Substitutions in a minibinder against holo-[acyl-carrier-protein] synthase

The target is holo-[acyl-carrier-protein] synthase from Bordetella parapertussis.

Target sequence: MSSVSAAGATPPASPGCIAGIGMDLLRIERIERALARHGDRFAQKILGPEELAKFHARRRRDPARGVRFLATRFAAKEAFSKAIGLGMRMPMSWRRVQTLNALGGRPVLVIGAELADWFDARFGAAHVSITDESDMAAAYVIVERKPAPDGRP

Starting binder sequence: QEALSLEEVLANFSEVLEKDEVTLEDGTVVDPEVVFLFADDDESDEEDLDEETREQLAKFRAYKARRQ

The predicted pose of the binder on its target:
């Protein structure tokens, strides 16, 4: 009677493998309505401190630009929350990730200290794309796998 | 008319933001924007709130008190 061996090797995780993906699409009018009804309190619950400063600056120049800025960052935070598989459950919250700009205007995610330990234990790099068109704002986030340890005994 | 837990409303806020009302687990019907704004806040300054928002907040706080 023969025994059968299970094939057993777990493949190593590759650097750059996708660990998560998230997208969010929303009507800018809903953000505009909430902002009109609740004022800055609404923006303050969503935006981190650097984002909030940019929101105010954009709104001072053109209120429509302020609303669109808020809408794209709302979408980016939702997309990020989905990409990490947690949603808006602790330690994830709206203000604990920001979408700021690198040199040349490219959007980048900045993960707040309260979330960073949880995130870095589980993931590598995070990437974001945002856009707004007509009445819609959209964001798309990819998070990479954390590289596997190689030096296994 | 599905009832949602507080945690579900907060976790899925972008979806529930499209709604004028949500029903919480005890049957309370409330504005999801008020749930979002005041979920973590038991003692905020309420002087600048309009009458409709104050009414919704009172409903939400009664729900939270019953839940404890």
């Amino acid at each position: 009677m023969s025994s059968v061996s299970a094939a057993g090797a777990t493949p190593p995780a590759s650097p750059g493998c996708i660990a998560g993906i998230g997208m969010d699409l929303l009507r800018i009018e809903r953000i505009e309505r909430a902002l009109a009804r609740h004022g800055d309190r609404f923006a303050q619950k969503i935006l981190g401190p650097e984002e909030l400063a940019k929101f105010h600056a954009r709104r001072r120049r053109d209120p429509a630009r302020g609303v669109r800025f808020l809408a794209t960052r709302f979408a980016a935070k939702e997309a990020f929350s989905k990409a990490i598989g947690l949603g808006m459950r602790m330690p994830m919250s709206w203000r604990r990730v920001q979408t700021l700009n690198a040199l040349g205007g490219r959007p980048v995610l900045v993960i707040g200290a309260e979330l960073a330990d949880w995130f870095d234990a589980r993931f590598g790099a995070a990437h974001v794309s945002i856009t707004d068109e007509s009445d819609m704002a959209a964001a798309y986030v990819i998070v990479e796998r954390k590289p596997a340890p190689d030096g296994r005994p | 008319q599905e009832a949602l837990s507080l945690e579900e409303v907060l976790a899925n806020f972008s979806e529930v933001l499209e709604k004028d009302e949500v029903t919480l687990e005890d049957g309370t019907v409330v504005d999801p924007e008020v749930v979002f704004l005041f979920a973590d806040d038991d003692e905020s300054d309420e002087e600048d709130l309009d009458e409709e928002t104050r009414e919704q907040l009172a409903k939400f706080r009664a729900y939270k008190a019953r839940r404890q």

Every structure and effect reported here comes from a computed model of the interface, and none is measured.

1. D31L, E33I and F36Q on the binder: predicted binding is sharply down against the starting sequence. Originally, binder Asp31 and Glu33 form salt bridges with target Arg37, and binder Phe36 lies against target Phe42, Lys45, Ile46 and Trp94. The variant cannot be placed reliably on the target. Removing two acids and putting a polar amide at a largely hydrophobic site could both contribute, but their effects are not separated.

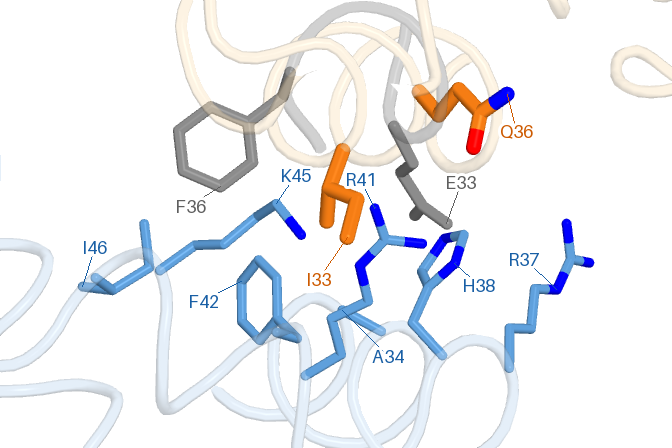
E33I and F36Q are shown with old side chains in gray, new ones in orange and target residues, including Arg37, His38 and Phe42, in blue. Only one of the repeated predictions is pictured each time, with dashes for its possible hydrogen bonds; the text goes by what most predictions agree on, which may be fewer bonds.

2. Given F13L, K19A and F36W, the variant is expected to fall short of the parent sequence, still the starting design, in binding the target. In the parent, binder Phe13 and Phe36 both touch target Phe42 and Trp94, and the backbone of binder Lys19 hydrogen-bonds to target Arg30. The variant's position is uncertain. Shrinking one aromatic residue while enlarging the other may spoil their joint fit.

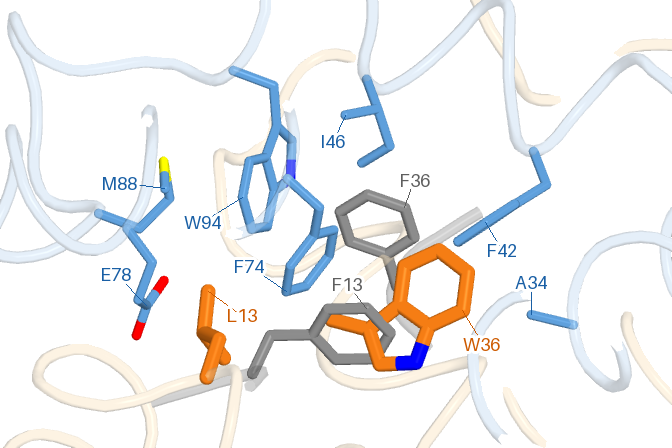
F13L and F36W are shown with target residues including Phe42, Phe74 and Trp94.

3. For the K19L variant, the predicted strength of binding grows. The backbone hydrogen bond from this loop position to target Arg30 disappears, and leucine makes no lasting contact of its own. Binder Leu10 gains contacts with target Met88 and Arg89, including a backbone hydrogen bond to Met88, while binder Phe13 and Ser14 leave target Phe74. The benefit seems indirect, perhaps from removing a positive charge near an arginine-rich surface. This variant becomes the parent sequence.

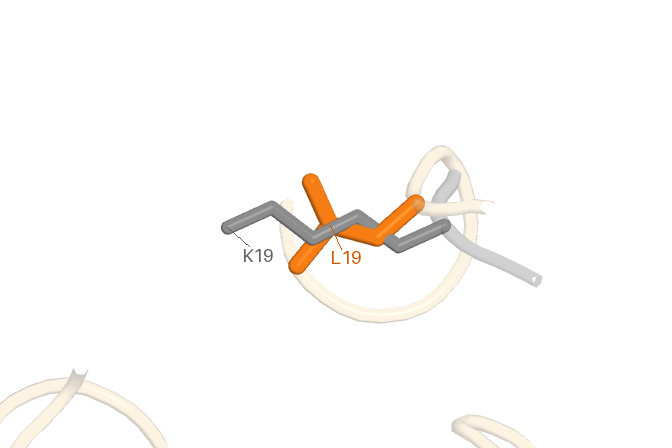
K19L is shown, with no target residue close enough to be drawn.

4. The L17V variant is predicted to lose much of its affinity for the target. Leu17, in the binder's first helix, rests against target Arg30 and Phe74 and forms a backbone hydrogen bond to Arg30. Valine only grazes Arg30, the binder shifts, and its Leu10 loses the newly gained contacts. The shorter, β-branched side chain probably fills this site less well and is also less favorable in a helix.

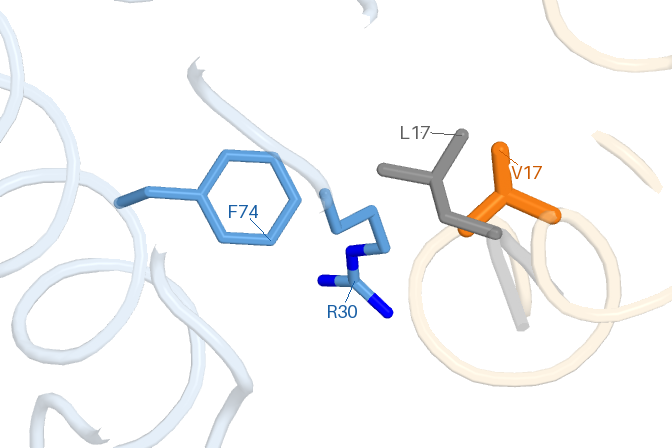
L17V is shown with target Arg30 and Phe74.

5. F13Y on the binder: predicted binding is down against the parent sequence. Tyrosine keeps the phenylalanine's backbone hydrogen bond to target Glu78 and its packing with target Met88 and Trp94, and binder Phe36 gains a backbone hydrogen bond to target Lys45. These contacts do not explain the decline. One possibility is that the added hydroxyl is poorly accommodated among nonpolar neighbors.

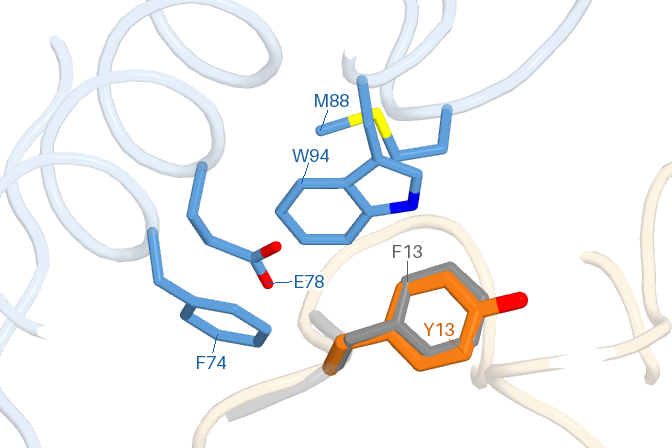
F13Y is shown with target Phe74, Glu78, Met88 and Trp94.

6. Given E2P, E33V and F38Y, the variant is expected to surpass the parent sequence in binding the target. In the binder's second helix, Glu33 gives up a salt bridge to target Arg30 and a hydrogen bond to target His38, and valine instead nestles against target Ala34, His38 and Phe42. Binder Tyr38 reaches target Arg41, which the phenylalanine did not consistently touch in the parent; position 2 stays off the interface.

The binder shifts, bringing its Phe13 back to target Phe42 and Phe74 and drawing its Leu10 away from target Met88 and Arg89. Better hydrophobic packing is a plausible cause, although no single substitution can be credited. All three are carried forward.

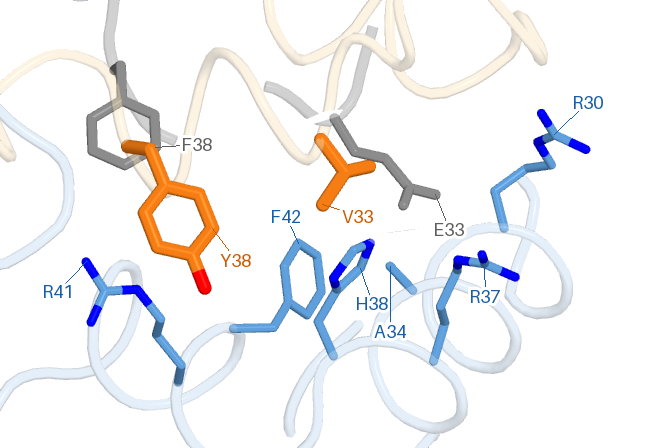
E33V and F38Y are shown with target residues including Ala34, His38, Arg41 and Phe42.

7. For the variant with L37I, D45P and E47S, modelled binding strengthens. Binder Ile37 keeps the leucine's packing with target His38, Arg41 and Phe42, but loses the contact with target Lys45 and a backbone hydrogen bond to Arg41. Binder positions 45 and 47 lie in a loop clear of the target both before and after. The contacts do not account for the gain, which might involve proline stiffening that loop. All three substitutions enter the parent sequence.

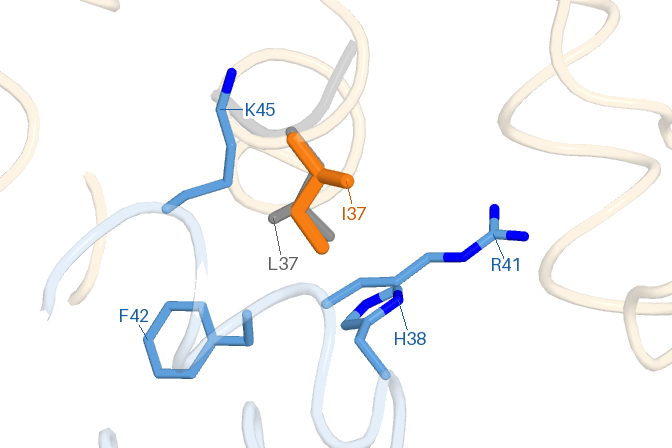
L37I is shown with target His38, Arg41, Phe42 and Lys45.

8. The variant with L17F, F36M and I37K is predicted to lose a great deal of affinity. No dependable binding arrangement emerges. Three hydrophobic contacts change together: binder position 17 grows bulkier beside target Phe74, position 36 loses its ring beside target Trp94, and position 37 brings a positive charge toward target Arg41. Any of these could be responsible.

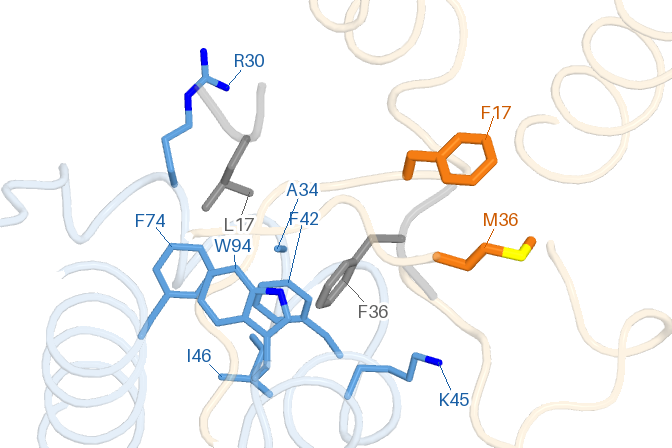
L17F and F36M are overlaid on the parent's pose, with target residues including Arg30, Phe42, Phe74 and Trp94.

9. E18R on the binder: predicted binding is far below that of the parent sequence. Binder Glu18 forms salt bridges with target Arg27 and Arg30, as well as a backbone hydrogen bond to Arg30. With arginine here, the complex has no well-defined arrangement. The charge reversal most likely replaces attraction to both target arginines with repulsion.

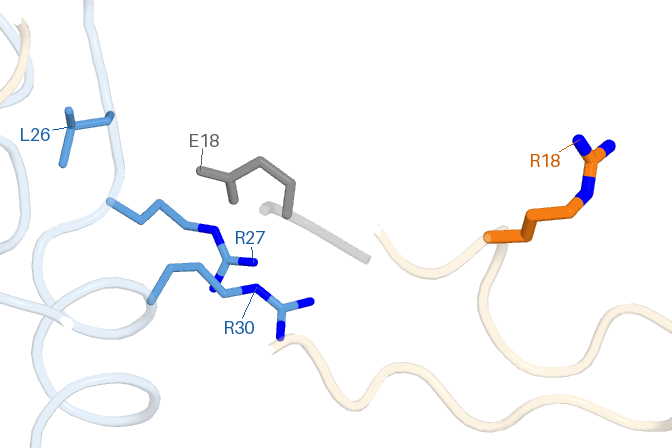
E18R is overlaid on the parent's pose, with target Leu26, Arg27 and Arg30.

10. Given I37D, the variant is expected to fall well short of the parent sequence in binding. Binder Ile37 sits against target His38, Arg41 and Phe42, whereas aspartate holds on to none of them. The binder moves, and its Asp20 loses salt bridges to target Arg30 and Arg33. Despite the nearby Arg41, this site appears to need nonpolar bulk more than a complementary charge.

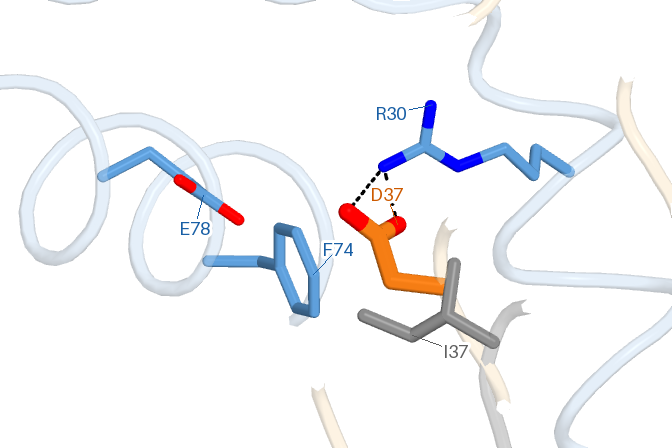
I37D is shown with the parent binder overlaid on the new pose, alongside target Arg30, Phe74 and Glu78.

11. For the L17H variant, the predicted strength of binding shrinks greatly. Histidine still touches target Phe74 but loses the leucine's contact with target Arg30, and the salt bridge from binder Asp20 to Arg30 also breaks. A polar, flat ring is probably a poor replacement for an aliphatic side chain spanning these two residues.

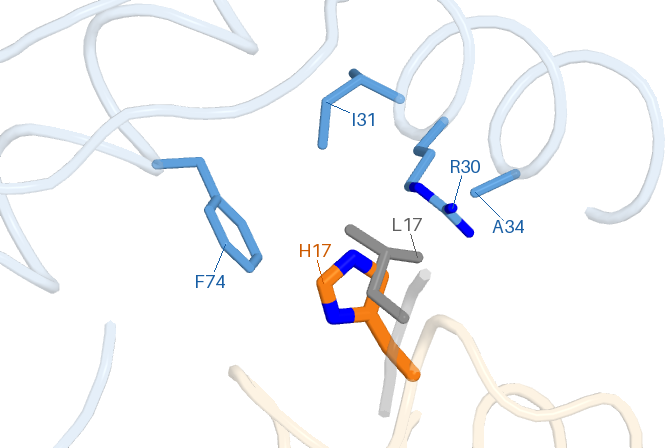
L17H is shown with target Arg30, Ile31, Ala34 and Phe74.

12. The variant with A11L, E18H and D31F is predicted to lose substantial affinity. In the parent, binder Ala11 only brushes target Met88 and Arg89, binder Glu18 pairs with target Arg27 and Arg30, and binder Asp31 hydrogen-bonds to target His38. The variant's contacts cannot be assigned with confidence. Losing the charge at position 18 is a likely contributor, in keeping with E18R, but is not isolated here.

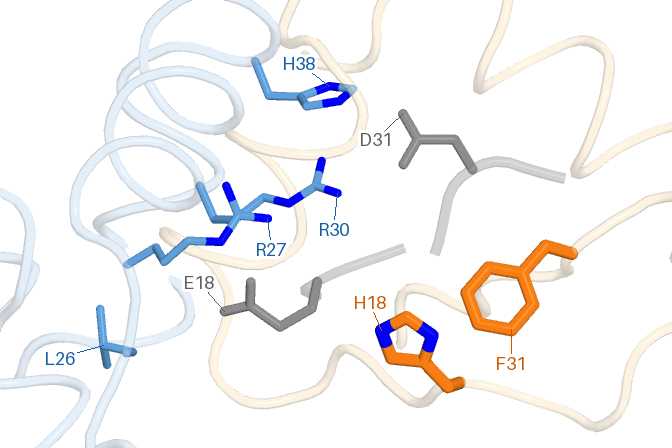
E18H and D31F are overlaid on the parent's pose, with target Leu26, Arg27, Arg30 and His38.

13. F13A, F36V and E52Y on the binder: predicted binding is steeply down. The two phenylalanines together cover target Phe42, Lys45, Ile46, Phe74 and Trp94, while their smaller replacements reach only Trp94. Binder Tyr52 stays against target Arg37 but cannot form the glutamate's salt bridge. Binder Thr53 gains a contact with target His38, which apparently does not offset the thinner hydrophobic interface and the lost ion pair.

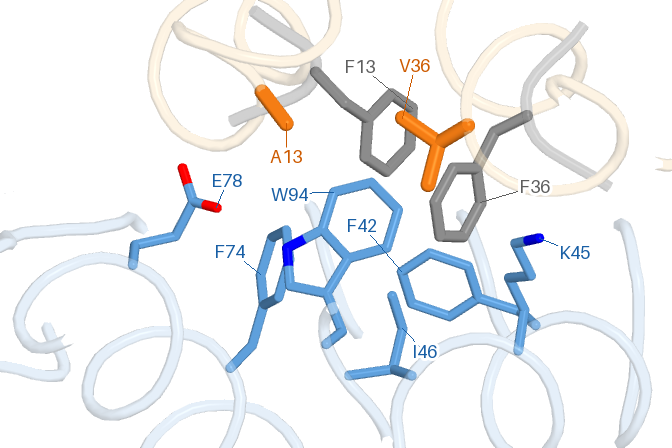
F13A and F36V are shown with target residues including Phe42, Ile46, Phe74 and Trp94.

14. Given E18D, L19E and D50E, the variant is expected to bind far more weakly than the parent sequence. Binder Glu18 and Asp50 originally form salt bridges, the first with target Arg27 and Arg30 and the second with target Arg37, while binder Leu19 just skims Arg30. The variant has no trustworthy placement, although it keeps both charges and adds a third. Side-chain length may matter alongside charge, or glutamate may be unfavorable at position 19.

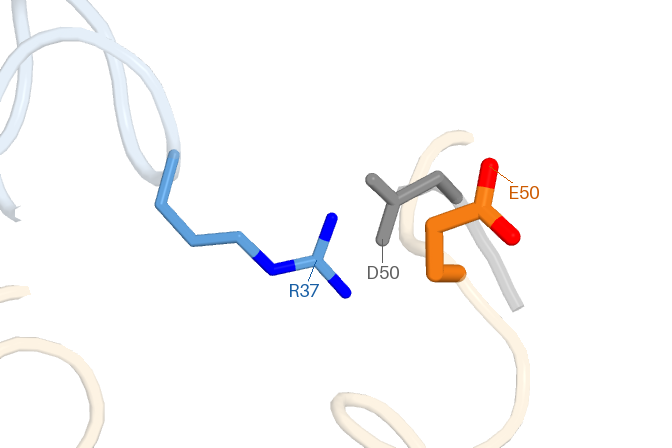
D50E is overlaid on the parent's pose, with target Arg37.

15. For the F36R variant, modelled binding weakens markedly. Arginine retains the contact with target Trp94 but loses those with target Phe42, Lys45 and Ile46. Binder Phe13 also leaves target Phe42, and binder Ser14 trades packing with target Phe74 and Glu78 for a hydrogen bond to target Asp24. This single substitution suggests that Phe36 anchors the hydrophobic patch, a role ill suited to a flexible cation beside target Lys45.

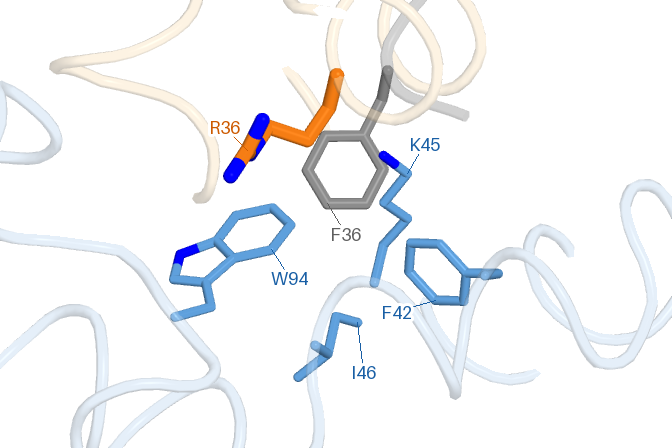
F36R is shown with target Phe42, Lys45, Ile46 and Trp94.

16. The variant with L17F, F36Y and E52G is predicted to lose much affinity. Binder Phe17 extends the leucine's contacts to target Ile31, Ala34 and Phe42. Binder Tyr36 hydrogen-bonds to the backbone of target Lys45 but leaves target Phe42, and binder Gly52 gives up the salt bridge to target Arg37. Binder Val33 also loses target Ala34, possibly crowded out by Phe17. The added contacts bring no net benefit, and the cost cannot be assigned to one substitution.

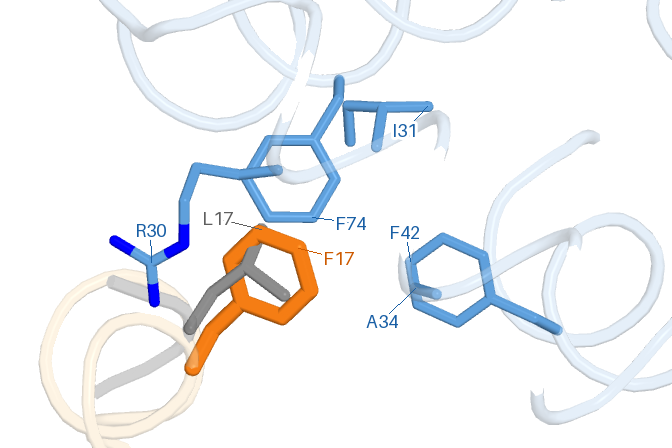
L17F is shown with target Arg30, Ile31, Ala34, Phe42 and Phe74.

17. L17V on the binder, now in the current parent sequence: predicted binding is sharply down. Valine touches target Phe74 and Trp94 in place of the leucine's Arg30 and Phe74. The binder shifts, and its Phe13 loses target Phe42, Phe74 and Trp94. The similar result in two backgrounds suggests that Leu17 helps set the position of the first helix.

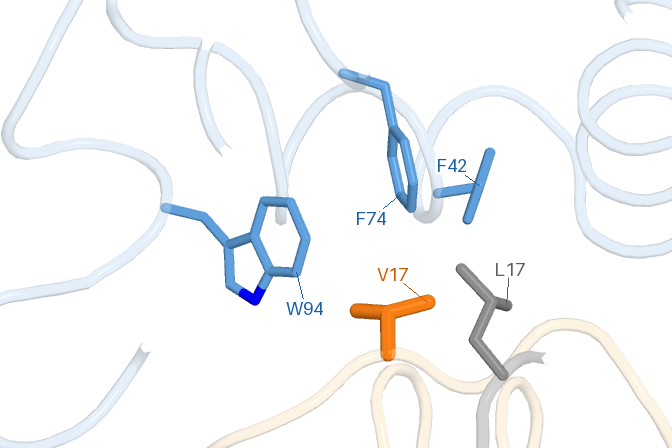
L17V is shown with the parent binder overlaid on the new pose, alongside target Phe42, Phe74 and Trp94.

18. Given D20R, I37E and Y38R, the variant is expected to fall far short of the parent sequence in binding. In the parent, binder Asp20 pairs with target Arg30 and Arg33, binder Ile37 contacts target His38, Arg41 and Phe42, and binder Tyr38 leans on and hydrogen-bonds to target Arg41. The variant's orientation is unresolved. Both new arginines plausibly meet repulsion, and glutamate at position 37 may share the drawback of aspartate.

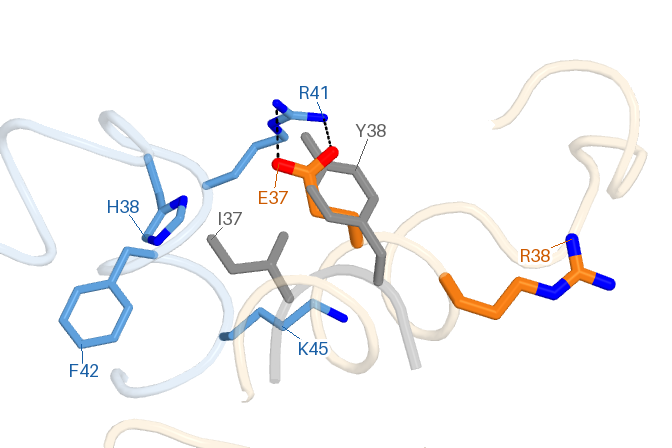
I37E and Y38R are shown with target His38, Arg41, Phe42 and Lys45.

19. For the variant with L10Y, F13G and E18S, the predicted strength of binding shrinks. None of the new residues stays in contact with the target, so the aromatic packing of binder Phe13, the salt bridges of binder Glu18 and the faint contact of binder Leu10 with target Met88 all disappear. The binder shifts and its Val16 meets target Phe74 and Trp94. This substitute packing may explain why the decline is not larger.

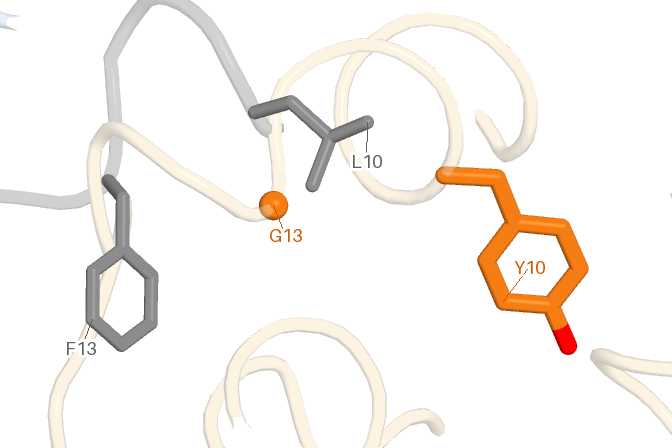
L10Y and F13G are shown with the parent binder overlaid on the new pose and no target residue close enough to be drawn.

The best design is variant 7, which carries E2P, K19L, E33V, L37I, F38Y, D45P and E47S. Its interface is modelled with confidence, and it is predicted to bind far better than the starting design.

Final binder sequence: QPALSLEEVLANFSEVLELDEVTLEDGTVVDPVVVFIYADDDESPESDLDEETREQLAKFRAYKARRQ

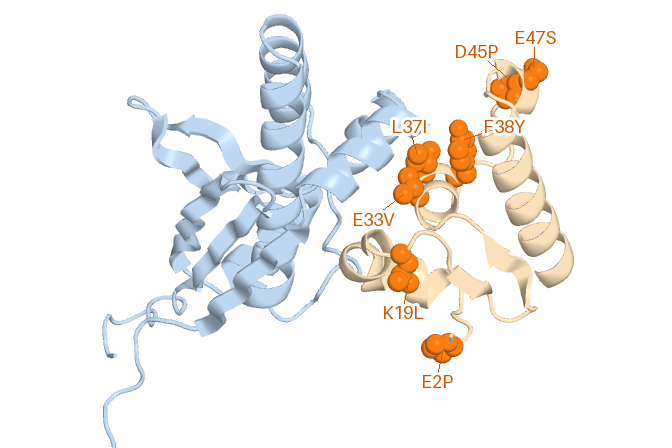
The final complex is shown with the target in pale blue, the binder in pale orange and the side chains that differ from the start as orange spheres.

The predictions favor a closely fitted hydrophobic center covering target Phe42, Ile46, Phe74 and Trp94. On the binder, this means phenylalanine at positions 13 and 36, leucine at 17 and an aliphatic residue such as isoleucine at 37. Single substitutions support each of these preferences. Binder Ser14 lies against target Phe74 and Glu78, Val33 against target Ala34, His38 and Phe42, and Tyr38 against target Arg41, although the individual contributions of these three are untested.

Around this center, the predictions favor acidic binder residues facing the target's arginines: Glu18 for Arg27 and Arg30, Asp20 for Arg30 and Arg33, and Asp50 and Glu52 for Arg37. Only Glu18 is tested alone. Binder Asp31 and Thr53 add hydrogen bonds to target His38 and Arg37, respectively, and leucine is preferred to lysine at binder position 19.

The predictions disfavor a positive charge at binder position 18, charged residues at 36 or 37, valine or histidine at 17, and even an added hydroxyl at 13. On this arginine-rich surface, negative charge appears useful at the rim, provided it does not replace the nonpolar side chains at the center.